Nanobody design against a Bacillota cysteine-rich small domain-containing protein

The target was a cysteine-rich small domain-containing protein from Bacillota.

Target sequence: MGKHRRDFETENFKFVQNRACEYFPCHKGVPEDKFNCLFCFCPLYMLKDECGGNYEVKNDIKDCTNCAIPHSPGGYDYIMSKMDEVIKRGSDF

Starting nanobody sequence: QVQLVESGGGLVQAGGSLRLSCAASGFISSRYGGYWYRQAPGKEREWVAAINSRIDFIEYADSVKGRFTISRDNAKNTVYLQMNSLKPEDTAVYYCYVEDTGNYWGQGTQVTVSA

Computed backbone of the complex, before any changes:
Amino acid sequence: MGKHRRDFETENFKFVQNRACEYFPCHKGVPEDKFNCLFCFCPLYMLKDECGGNYEVKNDIKDCTNCAIPHSPGGYDYIMSKMDEVIKRGSDF
Amino acid sequence: QVQLVESGGGLVQAGGSLRLSCAASGFISSRYGGYWYRQAPGKEREWVAAINSRIDFIEYADSVKGRFTISRDNAKNTVYLQMNSLKPEDTAVYYCYVEDTGNYWGQGTQVTVSA
Repeated sequence: MGKHRRDFETENFKFVQNRACEYFPCHKGVPEDKFNCLFCFCPLYMLKDECGGNYEVKNDIKDCTNCAIPHSPGGYDYIMSKMDEVIKRGSDF
Repeated sequence: QVQLVESGGGLVQAGGSLRLSCAASGFISSRYGGYWYRQAPGKEREWVAAINSRIDFIEYADSVKGRFTISRDNAKNTVYLQMNSLKPEDTAVYYCYVEDTGNYWGQGTQVTVSA
């Protein structure tokens, strides 16, 4: 997963904010100035009930509408800490 | 249909400690996200800390890192905020916020830190 990168003065690759989004900010559990849109479509969806997020199951579909983790300041690191499992599940042909 | 009750606020001298509790009742899922906010007089409500249901996602505002600890007891549906090394700048009404099927706020508990 991913290439080794070191010695950057910043970590801009971890964050993007789309203030022009009609739904921005779509959650109140996150401070607006740190609201991250990078993982708006969260890769941890693949982890079903093991993602650690807030979800409901509606008509056999996992609904993450009320989950603020991907938008949180620490959301990038949290998601990336679980990405090995996401990749494993996505690679199981 | 979720009710949140904060407790544990009060008056404390600088350098002291307080532990806030937020007990959730009603139709709350086991997956809810727990949060603390605070609002000082004349200021905007400010996010303080967050904790997820699995207790493997925990965040703090820069102003409280190293001094405050968020935790939860899932058997009691209760979220806690241990506040150590309190400063006069921590004086605020502290609000519990819970993210579940909806968004729920407590009524707040006053914390006052005297010099």

Nothing here was measured experimentally; all structures and binding outcomes are computational predictions.

The first step made two swaps in the binder, Y35→K and D56→N. Y35 in CDR1 had rested against target G29, while D56 in CDR2 had hydrogen-bonded to target Y78 and formed a salt bridge with target K82. Predicted binding trailed that of the starting design, which remained the incumbent. The variant could not be placed reliably on the target. Losing the salt bridge may have hurt, but either swap could have been responsible.

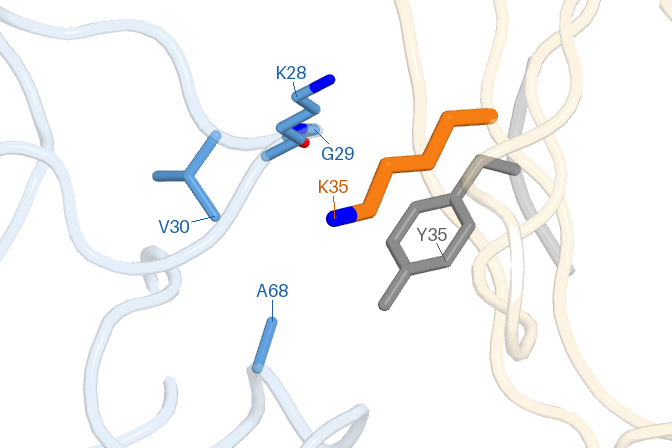
Binder Y35→K near target K28, G29, V30 and A68, with the old side chain gray, the new one orange and target residues blue. Dashes in these pictures mark polar contacts in a single prediction; the description keeps to bonds found in a majority of the models.

Next came F57→I and T101→H. F57 in CDR2 had lain against target I69, S72, G74 and Y78, and T101 in CDR3 had contacted target E56 and N66. After these swaps, the binder was expected to bind more loosely. No dependable complex emerged, although isoleucine plausibly covered the broad patch less well than a ring.

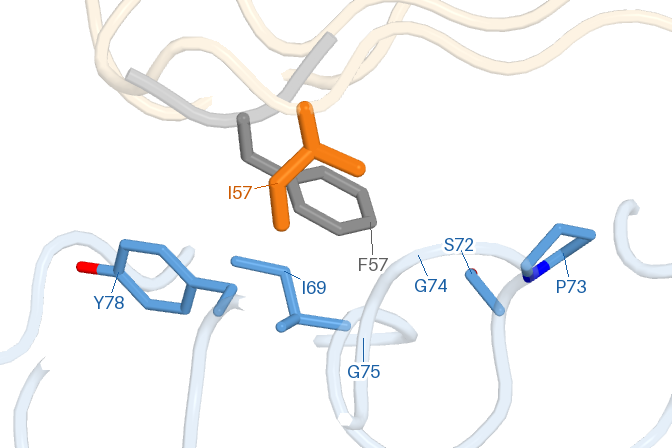
Binder F57→I near target I69, S72, G74 and Y78.

T101→R was then tried alone, replacing the threonine that touched target E56 and hydrogen-bonded through its backbone to target N66. Predicted recognition of the target was better, and this variant became the incumbent. Arginine kept those contacts and added a salt bridge to target E56, the likely source of the gain. Elsewhere, binder S29 and R31 picked up contacts with target N54, while binder D62 lost its salt bridge to target K34.

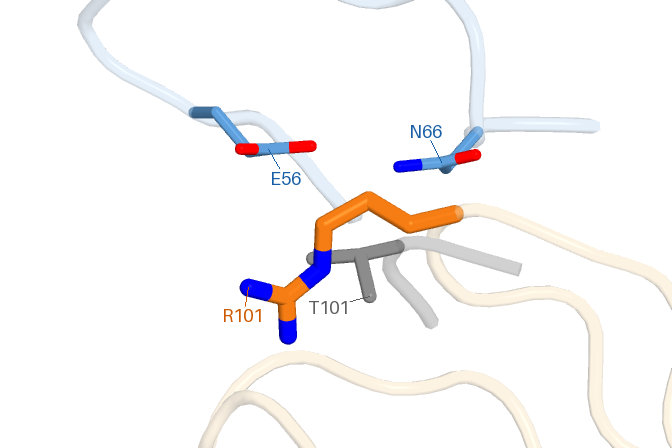
Binder T101→R beside target E56 and N66.

The following step paired R54→A with D100→H. R54 in CDR2 had touched target G52, close to the like charge of target K82, and D100 in CDR3 had hydrogen-bonded to target N54. Computed binding went down. Alanine still reached target G52, but histidine only grazed target N66, and binder positions 29, 31 and 100 all let go of target N54. These losses may have outweighed any relief of charge repulsion.

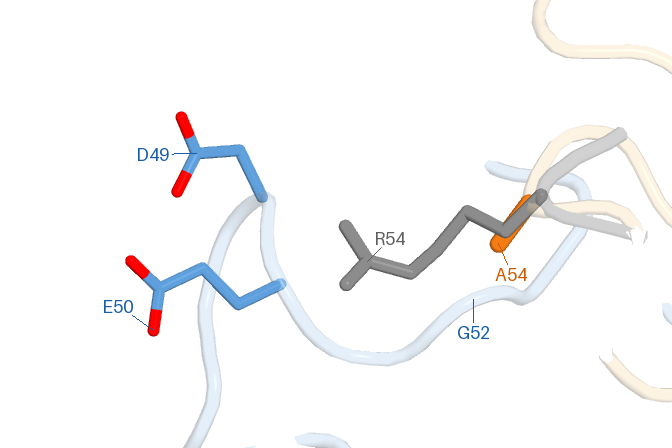
Binder R54→A near target D49, E50 and G52.

E59→H, G102→S and N103→D were made together. E59 in CDR2 had contacted target G74, while G102 and N103 in CDR3 had brushed target N66 and K28, respectively. Modelled binding to the target was improved, and all three swaps were carried forward. H59 lay against target P73 and G74, S102 made no lasting contact, and D103 settled against target K28. An acid beside that lysine was chemically sensible, though this step could not apportion the credit.

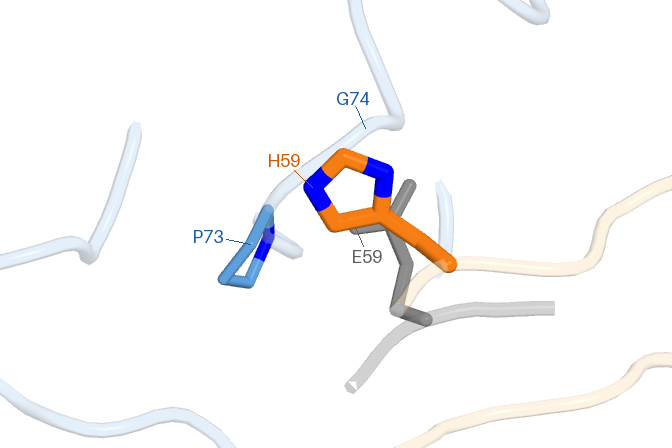
Binder E59→H beside target P73 and G74.

R101→S shortened the arginine that lay along target E56 and bonded through its backbone to target N66. Once this swap was made, the predicted interaction was undermined. Serine only skimmed target N66 and no longer reached E56, supporting the idea that this target glutamate favored a long, positive partner.

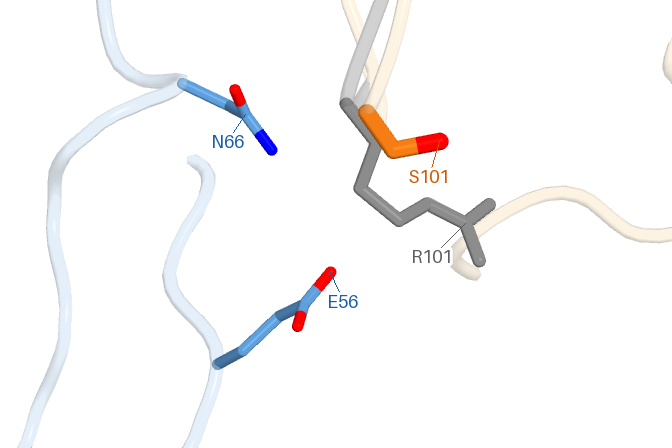
Binder R101→S beside target E56 and N66.

Another step combined S29→D with N52→L. S29 in CDR1 had hydrogen-bonded to target N54, and N52 in CDR2 to target Y78 and the backbone of target G52. Predicted binding trailed far behind that of the incumbent. D29 found no stable partner, and L52 traded the hydrogen bonds for nonpolar contact with target A68 and I69. The added packing probably could not repay the lost polar bonds.

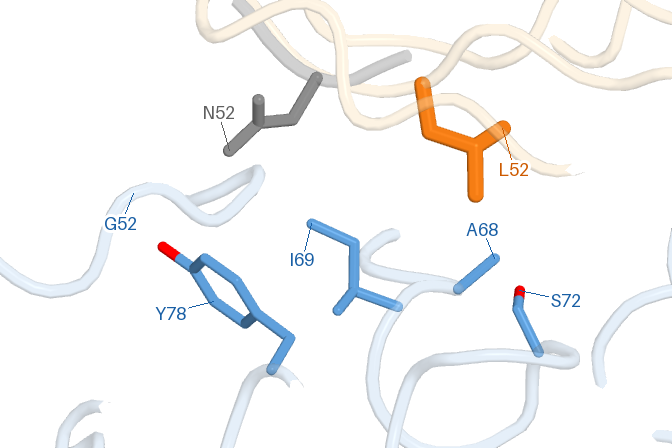
Binder N52→L among target G52, A68, I69, S72 and Y78.

G33→L and F57→Y followed. G33 in CDR1 had made no consistent contact, while F57 had covered target I69, G74 and Y78. After these swaps, the binder was expected to bind tighter, and both were kept. L33 reached target I69, and Y57 retained the ring's packing while adding a hydrogen bond to the backbone of target P73. Binder Y35 also gained a hydrogen bond to target S72. Either swap could have helped, since each added a contact without surrendering any of its own.

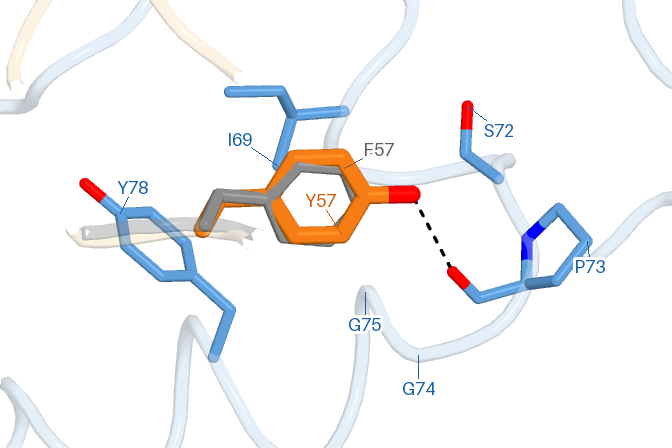
Binder F57→Y near target I69, P73, G74 and Y78.

H59→E alone restored the original glutamate where histidine had lain against target P73 and G74. In this variant, computed recognition of the target was poorer. Glutamate touched the same residues, although binder Y57 lost contact with target G74. Histidine may have supported the neighboring tyrosine, but its own contacts did not explain the preference.

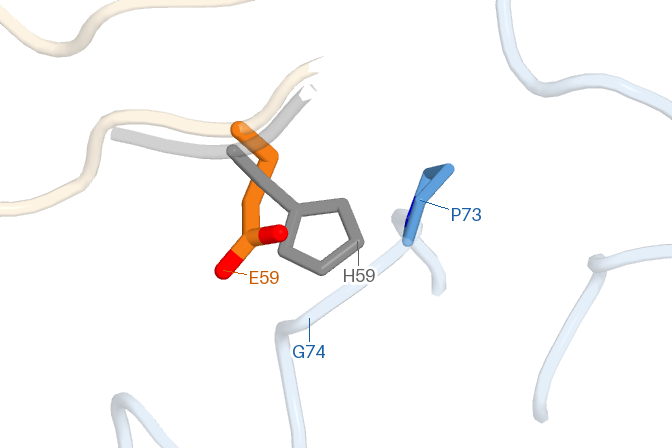
Binder H59→E beside target P73 and G74.

H59→E was then coupled with D100→S, changing the histidine on target P73 and G74 and the aspartate bonded to target N54. Predicted binding went down. S100 bonded through its backbone to target N66, binder S29 and R31 released target N54, and binder Y57 again left target G74. Since H59→E had hurt alone, the serine was not necessarily at fault.

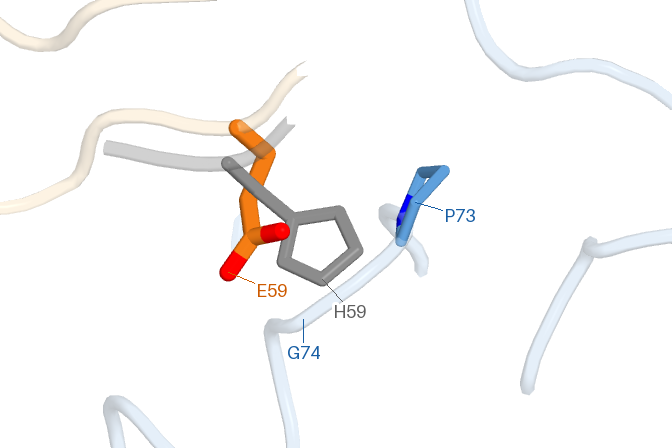
Binder H59→E, from the paired swaps, with target P73 and G74.

The next step combined Y32→W with H59→E and D100→S. Y32 in CDR1 had only grazed target N54, D100 had bonded to it, and H59 had met target P73 and G74. Modelled binding under these swaps was severely impaired. W32 and S100 made only glancing contacts, E59 kept the histidine's partners, and the losses elsewhere repeated those of the previous step. The larger drop implicated tryptophan, which added bulk without a firm contact.

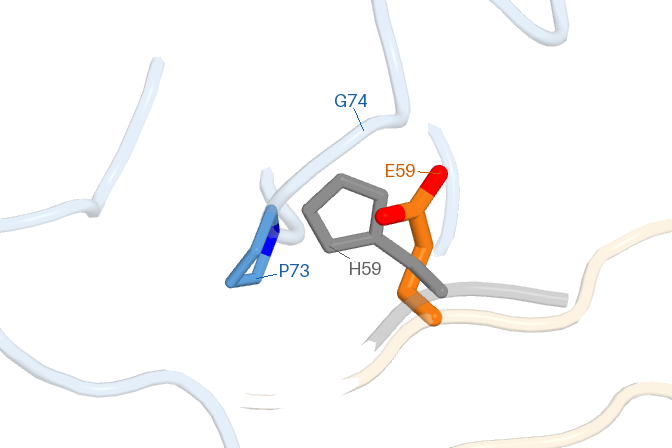
Binder H59→E, from the triple swap, with target P73 and G74.

R54→L was paired with S102→G. R54 had rested on target G52 near target K82, whereas S102 had no regular partner. Once these swaps were made, the predicted interaction was badly undermined. No reliable binding arrangement was found, so contacts could not explain the drop.

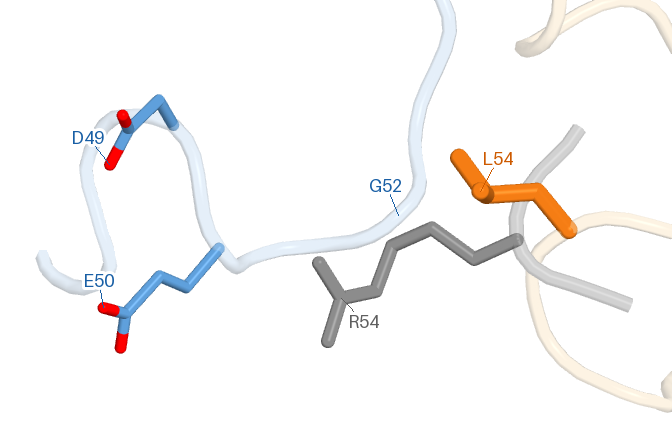
Binder R54→L near target D49, E50 and G52.

Y32→W was also tested alone, replacing the tyrosine that brushed target N54. Computed binding by this variant trailed that of the incumbent. Tryptophan held no steady contact, binder S29 and R31 lost target N54, and binder L33 moved against it. The larger ring seemingly disturbed CDR1 from the edge of the interface.

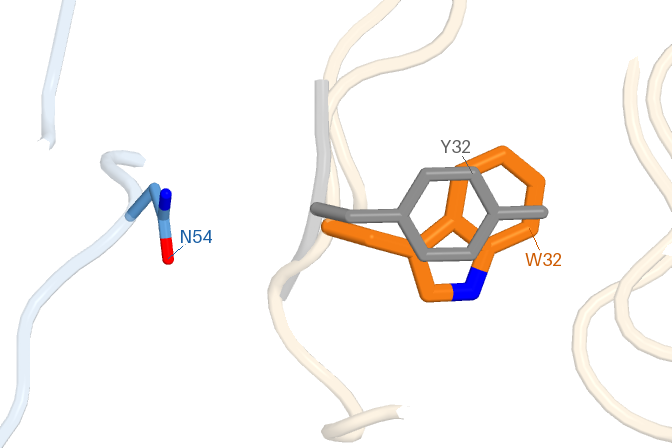
Binder Y32→W near target N54.

R54→L and H59→E together changed the arginine on target G52 and the histidine on target P73 and G74. After these swaps, the binder was expected to bind far more loosely. Its position on the target was uncertain. The drop exceeded that for H59→E alone, suggesting that leucine was a poor substitute for arginine near the acidic target residues D49 and E50.

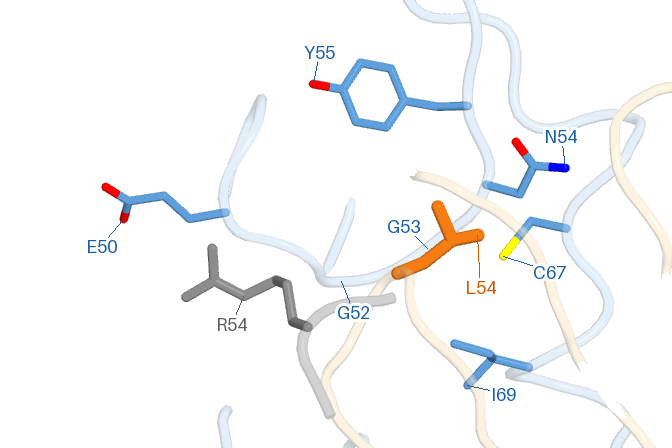
Binder R54→L, laid onto the earlier design's pose, near target E50, G52, N54 and I69.

Y35→V was then made with D100→S. Y35 had hydrogen-bonded to target S72, and D100 to target N54. Predicted recognition of the target was better, and the variant became the incumbent. V35 only brushed target G29, and S100 only brushed target N54 and N66, so their own contacts did not explain the gain. Binder N52 now met target I69 and binder R54 met target E50, hinting that the smaller side chains let CDR2 settle more favorably.

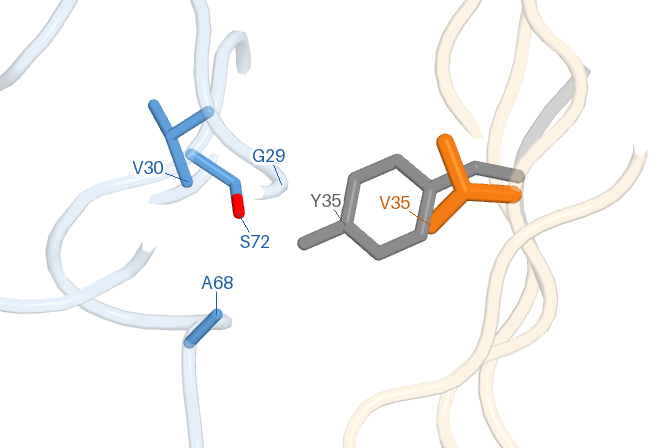
Binder Y35→V near target G29, V30, A68 and S72.

R31→K, L33→F and D56→S came together. R31 had lain on target Y55 and bonded to its backbone, L33 had touched target I69, and D56 had engaged target Y78 and K82. Computed binding went down sharply. K31 kept the hydrogen bond but lost the packing, and F33 shifted to target A68. S56 bonded to target G52 and Y78 but offered target K82 no salt bridge, and binder N52 lost its bond to target Y78. The missing charge pair was one plausible cause among several.

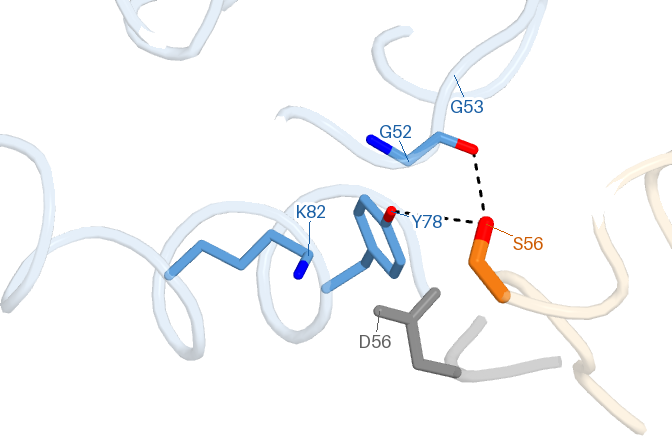
Binder D56→S near target G52, G53, Y78 and K82.

V35→A and D103→P changed the valine that skimmed target G29 and the aspartate resting against target K28. Predicted binding under these swaps was greatly impaired. A35 made no lasting contact, P103 scarcely reached target K28, and binder E99 lost its packing against target H27 and N66. Proline removed a charge and may have reshaped CDR3, though its effect was not separated from alanine's.

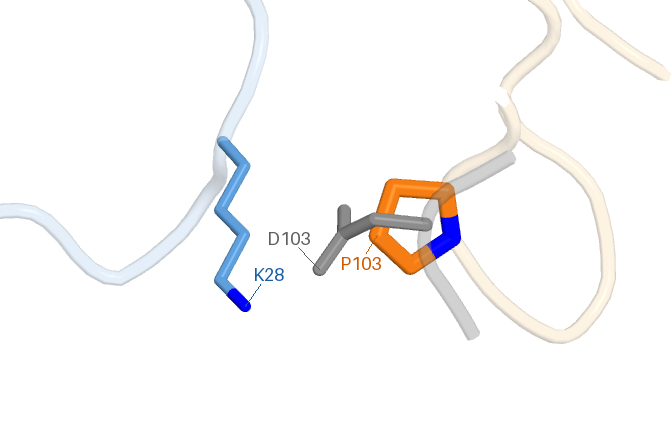
Binder D103→P beside target K28.

The best design overall was the incumbent established by Y35→V and D100→S, which also carried G33→L, F57→Y, E59→H, T101→R, G102→S and N103→D. It was predicted to bind far better than the start, and its interface was modelled with confidence.

Final sequence: QVQLVESGGGLVQAGGSLRLSCAASGFISSRYLGVWYRQAPGKEREWVAAINSRIDYIHYADSVKGRFTISRDNAKNTVYLQMNSLKPEDTAVYYCYVESRSDYWGQGTQVTVSA

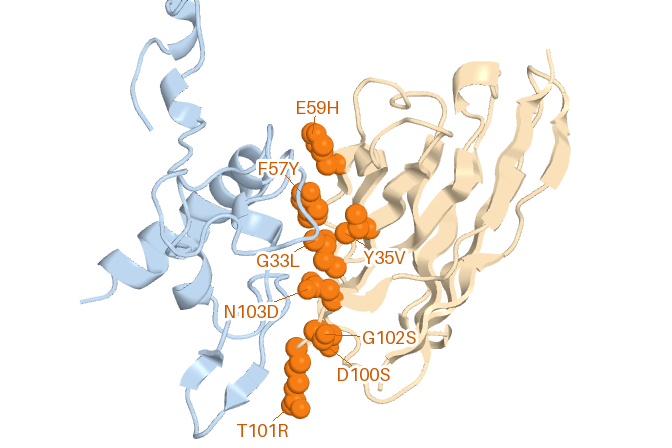
The whole final complex, with the target pale blue, the binder pale orange and side chains that differ from the start as orange spheres.

The predictions most directly favored a long, positive arginine at binder position 101, facing target E56, and histidine over glutamate at binder position 59, against target P73 and G74. Combined swaps supported a hydrophobic L33 on target I69, an aromatic, hydrogen-bonding Y57 across target I69, P73, G74 and Y78, an acidic D103 beside target K28, and the compact binder pair V35 and S100.

The favored interface also retained binder R31 on target Y55, polar binder N52 between target G52 and Y78, and acidic binder D56 opposite target K82. Binder R54 stayed on target E50 and G52 despite the like charge nearby. Binder Y37, W47, Y97 and E99 held the target loop from H27 to P31 but were never varied. The predictions argued against Y32→W, H59→E and R101→S individually, and against R54→L in both pairings. With less certainty about which swap was to blame, they also disfavored designs that removed the binder's hydrogen bonds at 52, its charge at 56 or its ring at 57, or that put proline at 103.